# Mutating a nanobody against an Achromobacter phage tail assembly chaperone-like protein

The surface this nanobody covered was an acidic helix face, flanked by loops carrying hydrophobic side chains. It belongs to a phage tail assembly chaperone-like domain-containing protein from Achromobacter. Every structure and effect on binding here was a computational judgment of a predicted interface, not a measurement.

Target sequence: MAFVWKNSGWFESIEGGYRVDPEYKAELMTGQVIEHYIATAEDGRPYLEKRPDPTVENLAQAVRADRDELLRLSDWSQMPDVSESIRAAYVPYRQALRDITSQARFPMNVVFPEKPKAN

Starting nanobody: DVQLVESGGGLVQPGGSLRLSCAASGDIDDPLAMGWYRQAPGKQRELVATITSSGGIDYADSVKGRFTISRDNAKNTVYLQMNSLRPEDTAVYYCNARLIGSGGKYYYYWGQGTLVTVSS

This is the structural model for those sequences.
Amino acid sequence: MAFVWKNSGWFESIEGGYRVDPEYKAELMTGQVIEHYIATAEDGRPYLEKRPDPTVENLAQAVRADRDELLRLSDWSQMPDVSESIRAAYVPYRQALRDITSQARFPMNVVFPEKPKAN
Amino acid sequence: DVQLVESGGGLVQPGGSLRLSCAASGDIDDPLAMGWYRQAPGKQRELVATITSSGGIDYADSVKGRFTISRDNAKNTVYLQMNSLRPEDTAVYYCNARLIGSGGKYYYYWGQGTLVTVSS
């Protein structure tokens, strides 16, 4: 059974690792649920630490990916053989998509543009 | 209101396989994308795989060729088949869904996560 903690993992034996008793490992493994993870103290001891909340960076990444997908899904509206009325209707929609990152509260409380209505 | 519920996590030996499921319930109609993120001890949450409403799929480089995302559109359920698992895949795996609601408002949902431990 592996009871030596090092490099964010459990080992049976490893030089410079921190040995714990089986009861403490069981507490860590049981406590390692959604809200906690096993962290390493300065002396190498494993302990439970609360996971950070999802970052603003995760949300920004998602908004940009979804904006890019909507731009991709509307590329057809800008092809040479599409009517000028359709092309013109989609220009402000696509521009609002490109400008999504300029919204004052980006990436929070983002508002996406509505697609042009079918004619 | 939307809830995402992950399942399928557990303890597995290196080289093993697990299949994660995420069922979306509530007022979730036609999400823009669903996917999986993971957060390992001491690290920030990172994208693992995403699948869009148009069927577009993207994987993190570290999981390409080993993980497969799929979606059951009829049930708003997304799956992650994880093969050839490694110790560095140990993490809490979070389901994510994104949709645009009334007035163009962007909704960004997380599940509570399911723990995957890959240990010898």
């Amino acid at each position: 059974m592996a009871f030596v903690w090092k490099n964010s993992g459990w080992f049976e034996s490893i030089e410079g690792g921190y040995r714990v008793d089986p009861e403490y490992k069981a507490e860590l493994m049981t406590g390692q649920v959604i809200e906690h993870y096993i962290a390493t103290a300065e002396d190498g001891r494993p302990y439970l630490e609360k996971r950070p909340d999802p970052t603003v960076e995760n949300l920004a990444q998602a908004v940009r990916a979804d904006r890019d997908e909507l731009l991709r899904l509307s590329d057809w509206s800008q092809m040479p053989d599409v009517s000028e009325s359709i092309r013109a209707a989609y220009v402000p929609y696509r521009q609002a998509l490109r400008d999504i990152t300029s919204q004052a509260r980006f990436p929070m409380n983002v508002v996406f543009p509505e697609k042009p209505k079918a004619n | 209101d939307v809830q995402l519920v992950e399942s399928g996590g557990g303890l597995v030996q290196p080289g093993g396989s697990l299949r994660l499921s995420c069922a979306a319930s509530g007022d979730i109609d036609d999400p823009l994308a669903m996917g999986w993120y993971r957060q390992a001890p001491g690290k920030q949450r990172e994208l693992v795989a995403t699948i869009t409403s148009s069927g577009g799929i993207d994987y993190a480089d570290s999981v390409k060729g080993r993980f497969t995302i799929s979606r059951d559109n009829a049930k708003n359920t997304v799956y992650l088949q994880m093969n050839s698992l490694r110790p560095e895949d140990t993490a809490v795996y979070y389901c994510n869904a994104r949709l645009i609601g009334s007035g163009g408002k962007y909704y960004y949902y997380w599940g509570q996560g399911t723990l995957v431990t890959v240990s010898s």

Numbering runs sequentially along each chain, without an antibody scheme. The nanobody's CDR3 reached from Asp66 on the target helix to the target loop around Phe112, while CDR2 met target Glu69. All mutations were in the nanobody. Each variant was built on and compared with the template, meaning the best design so far, initially the starting one.

## Arginine 98 to isoleucine, isoleucine 100 to leucine, glycine 103 to alanine, tyrosine 108 to serine

In CDR3, Arg98 formed a salt bridge with target Asp66, Ile100 lay against target Phe112, and Gly103 grazed that loop. Tyr108 contacted target Asn58, Leu59 and Ala62. Predicted binding was greatly weakened relative to the template. No reliable pose emerged, and the loss could not be assigned to any one mutation.

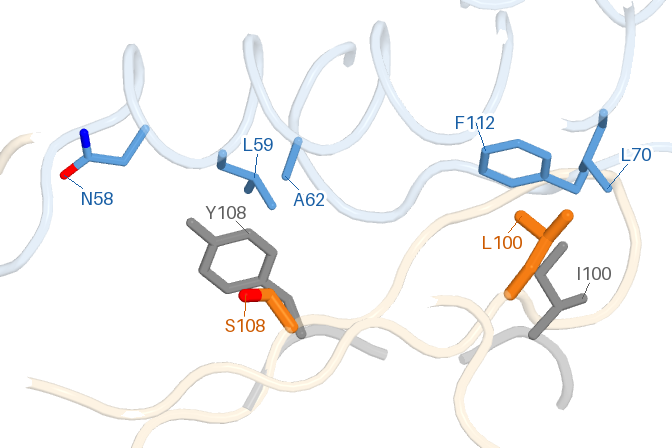
Isoleucine 100 to leucine and tyrosine 108 to serine on the template's pose, with old side chains gray, new ones orange, and target Asn58, Leu59, Ala62 and Phe112 blue. Throughout, dashed lines are the polar contacts of just the one model drawn; the discussion ignores those that don't recur across predictions.

## Arginine 98 to threonine

Besides pairing with target Asp66, Arg98 rested against target Ala62. This variant was predicted to be a far worse binder than the template. It could not be placed with confidence, probably because a short, neutral threonine cannot replace the salt bridge.

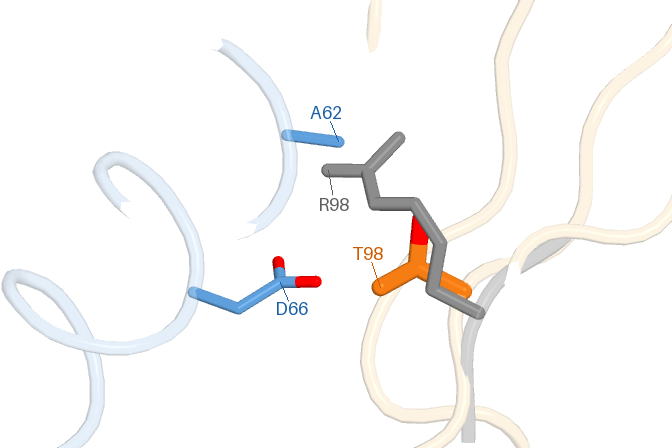
Arginine 98 to threonine on the template's pose, beside target Ala62 and Asp66.

## Glycine 104 to proline

Gly104 in CDR3 shared a backbone hydrogen bond with target Phe112. Carrying proline, the modelled complex appeared much less stable than the template's and had no dependable pose. Proline lacks an amide hydrogen and restricts the backbone, and either could have disrupted this pairing.

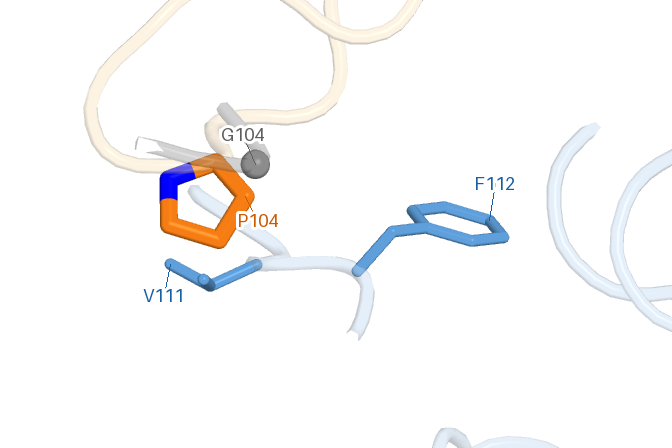
Glycine 104 to proline on the template's pose, near target Val111 and Phe112.

## Threonine 52 to aspartate

Thr52 in CDR2 sat against target Glu69 and hydrogen-bonded to it. Relative to the template, the aspartate variant was expected to bind far worse. Its placement was uncertain, but repulsion between neighboring carboxylates was a likely cause.

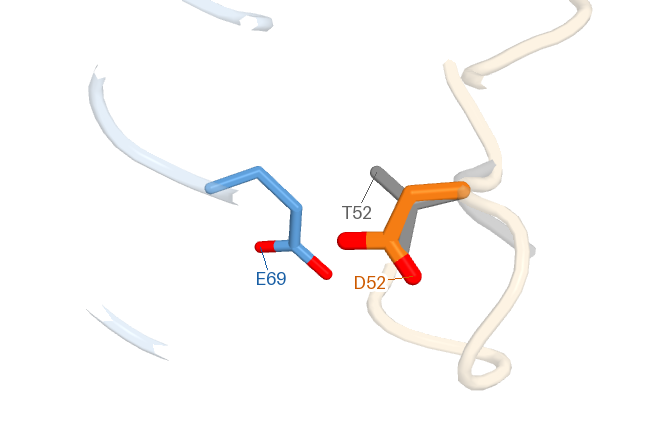
Threonine 52 to aspartate on the template's pose, facing target Glu69.

## Isoleucine 100 to phenylalanine

Ile100 made a hydrophobic contact with target Phe112. With phenylalanine in place, computed binding was sharply reduced. No convincing complex formed, suggesting that a larger, flat ring fitted poorly where a branched chain had sat.

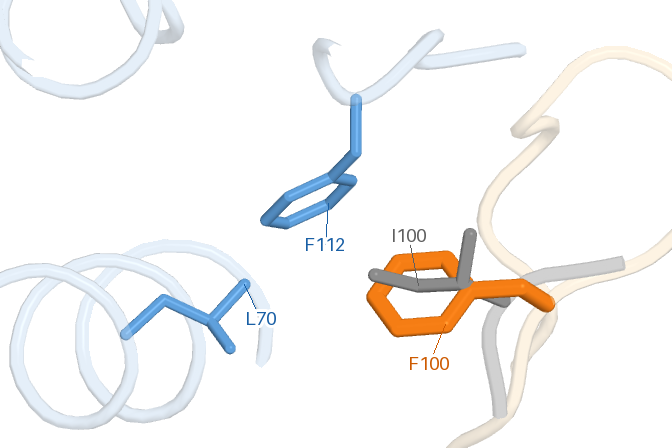
Isoleucine 100 to phenylalanine on the template's pose, with target Leu70 and Phe112.

## Tyrosine 106 to leucine

Tyr106 in CDR3 nestled among target Val63, Asp66, Val110 and Phe112. Its side chain hydrogen-bonded to target Asp66 and the Ala62 backbone, and its main chain paired with target Val110. The predicted effect on affinity was strongly detrimental. The pose became unreliable, plausibly because leucine offers neither the ring nor the hydroxyl.

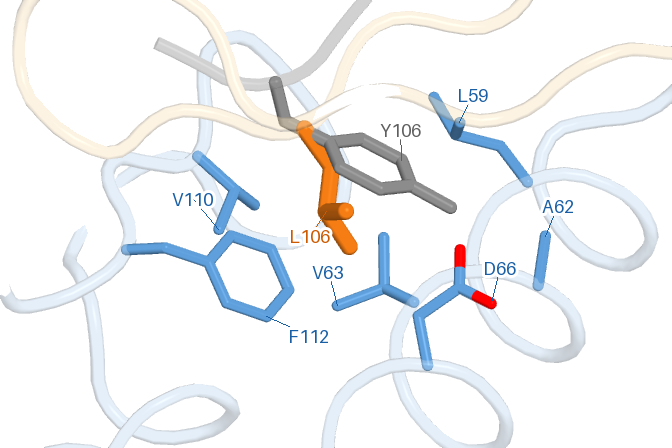
Tyrosine 106 to leucine on the template's pose, among target Ala62, Val63, Asp66, Val110 and Phe112.

## Arginine 98 to leucine

Arg98 supplied both packing and a positive charge at target Asp66. The computed call was much weaker binding than the template's, with no trustworthy pose. Leucine keeps hydrocarbon bulk, so packing alone was apparently insufficient.

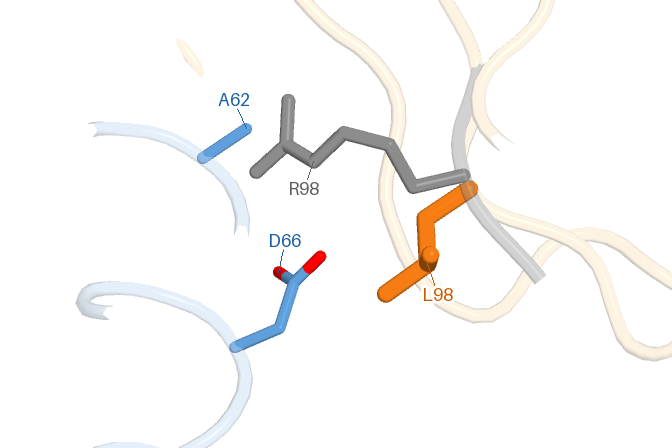
Arginine 98 to leucine on the template's pose, beside target Ala62 and Asp66.

## Isoleucine 100 to tryptophan

Ile100 leaned on the ring of target Phe112. The tryptophan variant was modelled as a far poorer binder than the template. Like phenylalanine, it left the pose unresolved, which pointed to limited room for aromatics.

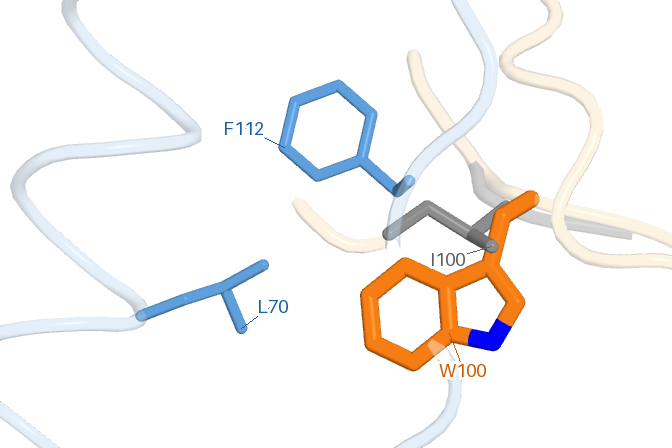
Isoleucine 100 to tryptophan, with target Leu70 and Phe112.

## Glycine 104, lysine 105 and tyrosine 106 to arginine, tyrosine 108 to methionine

Gly104 and Tyr106 paired with the target loop's backbone, Lys105 brushed target Val110, and both tyrosines contacted the helix. With these mutations, the predicted complex appeared about as stable as the template's, and the template was kept.

The pose, however, was different. Arg106 formed a salt bridge with target Asp66 and touched Ala62 and Phe112. Arg104 kept the backbone bond and lay along target Val111, Phe112 and Glu114, while Arg105 and Met108 made only glancing contact. The new interactions may have offset the lost tyrosines.

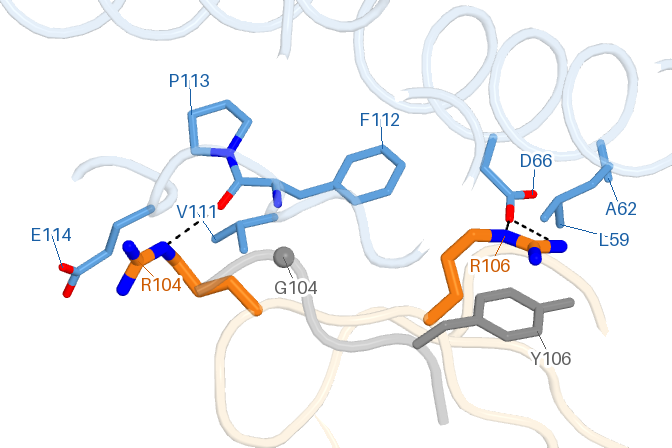
Tyrosine 106 and glycine 104 to arginine, with the template overlaid on the new pose near target Ala62, Asp66, Phe112 and Glu114.

## Glycine 103 to lysine

Gly103 only skimmed target Val111 and Glu114. The variant was predicted to bind about the same as the template and was not adopted. Lysine also made little contact, so this position probably lay at the fringe of the interface.

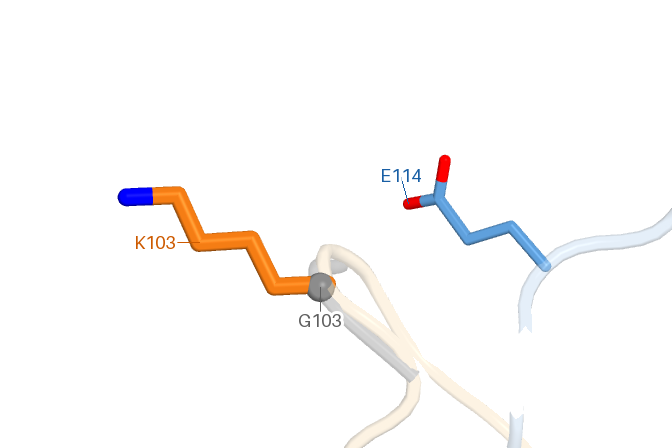
Glycine 103 to lysine, with the template overlaid on the new pose near target Glu114.

## Tyrosine 106 to phenylalanine

The Tyr106 hydroxyl bonded to target Asp66 and the backbone of target Ala62. With phenylalanine there, expected binding was greatly reduced, and no firm pose remained. Since only the hydroxyl was removed, its hydrogen bonds were likely central to this arrangement.

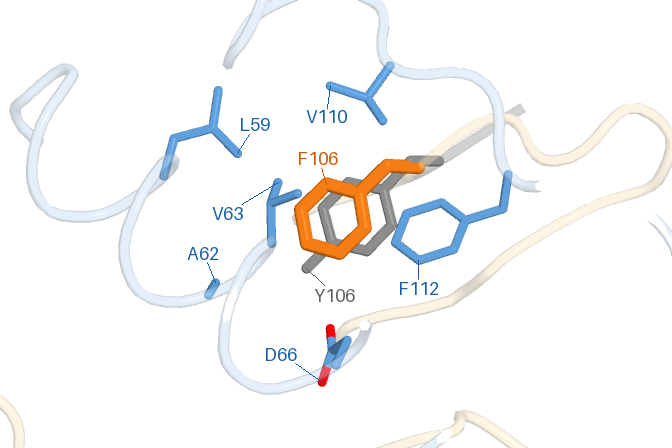
Tyrosine 106 to phenylalanine on the template's pose, among target Ala62, Val63, Asp66, Val110 and Phe112.

## Arginine 98 to lysine

Arg98 lay across target Ala62 to reach Asp66. Essentially no effect on affinity was predicted, and the template stayed.

Lysine kept the salt bridge in a shifted pose. Nanobody Asp30 gained a salt bridge to target Lys115, while Tyr106 lost packing against target Val63 and Val110. Set beside threonine and leucine, this result suggested that positive charge was the main requirement.

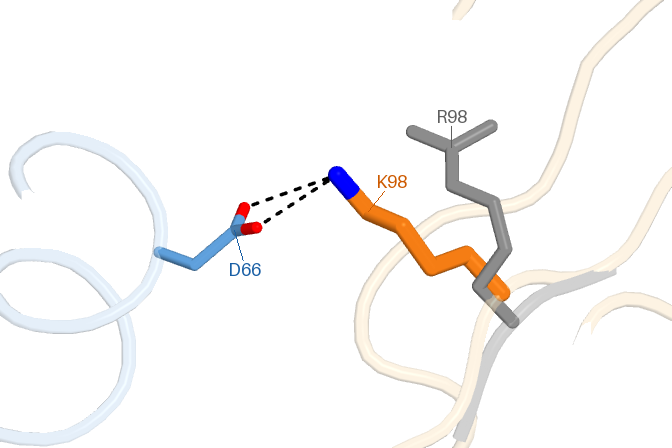
Arginine 98 to lysine, with the template overlaid on the new pose at target Asp66.

## Isoleucine 100 to leucine, glycine 104 to valine, tyrosine 106 to isoleucine, tyrosine 108 to glutamine

Ile100, Gly104 and Tyr106 all met target Phe112, and Tyr108 covered target Leu59 and Ala62. Binding was computed to be severely weakened relative to the template, with no credible pose. Losing the polar contacts of Tyr106 might have been enough, though the other mutations could have contributed.

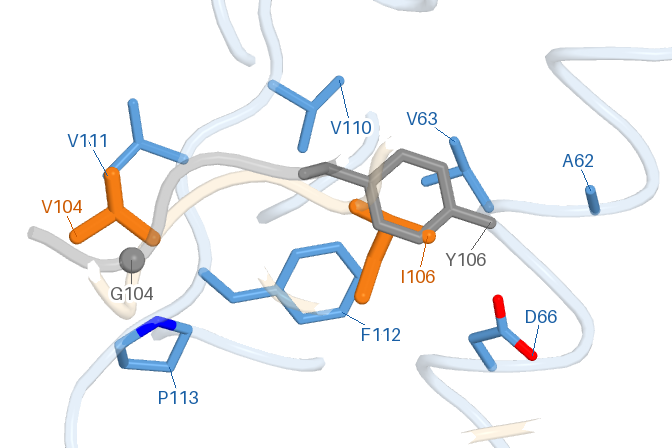
Tyrosine 106 to isoleucine and glycine 104 to valine on the template's pose, near target Val63, Asp66, Val110 and Phe112.

## Leucine 32 to lysine, arginine 98 to aspartate, glycine 103 to alanine, lysine 105 to histidine

Leu32 in CDR1 touched target Asp66 and Leu70, Arg98 paired with that aspartate, and Gly103 and Lys105 hardly reached the target. This variant was a far worse predicted binder than the template and could not be positioned reliably. Charge reversal opposite Asp66 was the obvious suspect, although it was not tested alone.

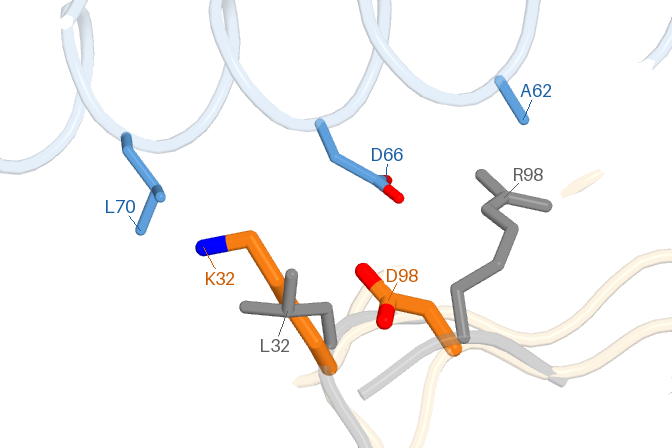
Arginine 98 to aspartate and leucine 32 to lysine on the template's pose, with target Ala62, Asp66 and Leu70.

## Glycine 104 to leucine

Gly104 held target Phe112 through its backbone alone. Relative to the template, the leucine variant was predicted to bind better, and it became the new template.

Leu104 preserved the backbone bond and added packing against target Glu114, while Arg98 lost its packing against target Asp66 but kept the salt bridge. The gain probably came from covering more surface without disturbing the backbone pairing.

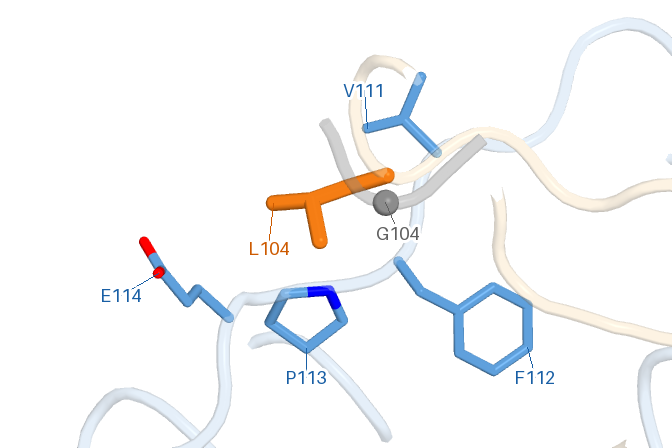
Glycine 104 to leucine, beside target Val111, Phe112, Pro113 and Glu114.

## Threonine 52 to serine, isoleucine 100 to leucine, serine 102 to arginine, tyrosine 108 to phenylalanine

Thr52 bonded to target Glu69, Ile100 touched target Phe112, and Ser102 in CDR3 had no lasting contact. Tyr108 bonded to the target's Asn58 backbone and covered Leu59 and Ala62. Carrying these mutations, the modelled complex appeared more stable than that of the Leu104 template, and all four were carried forward.

The pose shifted. Ser52 and Leu100 kept their predecessors' contacts, and Arg102 found no steady partner. Phe108 gave up the hydrogen bond and added packing against target Pro54. Leu104 also settled against target Phe112, and Tyr109 against target Ile34. Broader hydrophobic contact may explain the gain, but no single mutation could be credited.

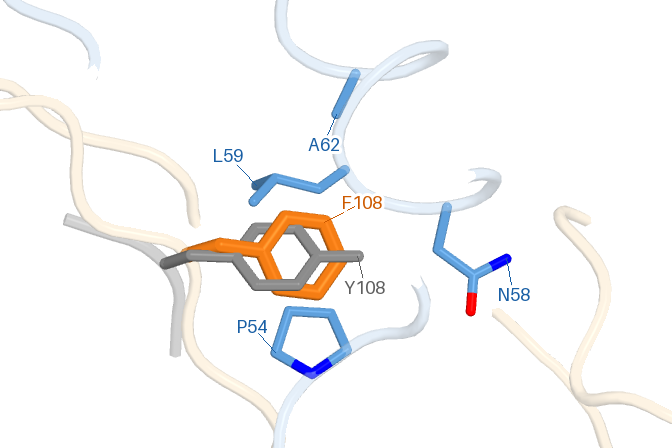
Tyrosine 108 to phenylalanine, with the earlier binder overlaid on the new pose near target Pro54, Asn58, Leu59 and Ala62.

## Serine 54 to asparagine

In the updated template, Ser54 in CDR2 hydrogen-bonded to target Glu69 and Arg72 and touched Leu73. With asparagine, predicted binding fell steeply, so serine stayed. No well-defined pose was found, perhaps because the larger amide could not fit where the hydroxyl had bridged two charged residues.

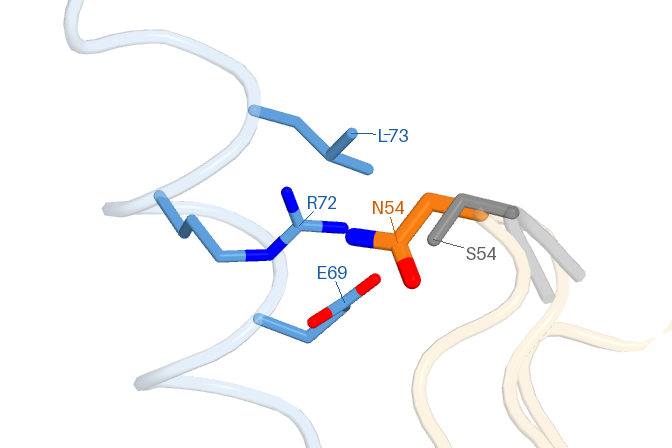
Serine 54 to asparagine on the template's pose, with target Glu69, Arg72 and Leu73.

## The final design and what the target wanted

The best design combined glycine 104 to leucine with threonine 52 to serine, isoleucine 100 to leucine, serine 102 to arginine and tyrosine 108 to phenylalanine. It was predicted to bind far better than the starting nanobody, through a confidently modelled interface.

Final sequence: DVQLVESGGGLVQPGGSLRLSCAASGDIDDPLAMGWYRQAPGKQRELVATISSSGGIDYADSVKGRFTISRDNAKNTVYLQMNSLRPEDTAVYYCNARLLGRGLKYYFYWGQGTLVTVSS

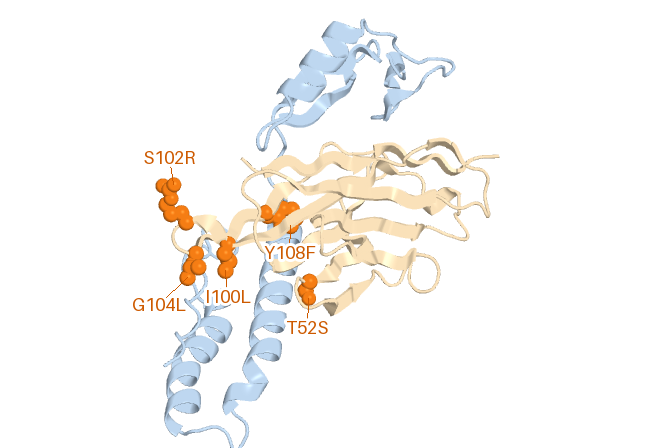
The whole final complex, with the target pale blue, the nanobody pale orange and the mutated side chains as orange spheres.

The predictions favored precise polar partners along the target helix. Target Asp66 was best served by arginine or lysine at nanobody position 98 and tyrosine at 106, where arginine was tolerated only alongside other mutations and in another pose. Target Glu69 suited small hydroxyl residues, namely serine or threonine at 52 and serine at 54.

Around those anchors, the predictions favored hydrophobic packing from the nanobody: isoleucine or leucine at 100, leucine at 104 with its backbone bond intact, and probably an aromatic ring at 108. They argued against losing the positive charge at 98, removing the hydroxyl at 106 without a polar replacement, and introducing aromatics at 100, proline at 104, aspartate at 52 or asparagine at 54.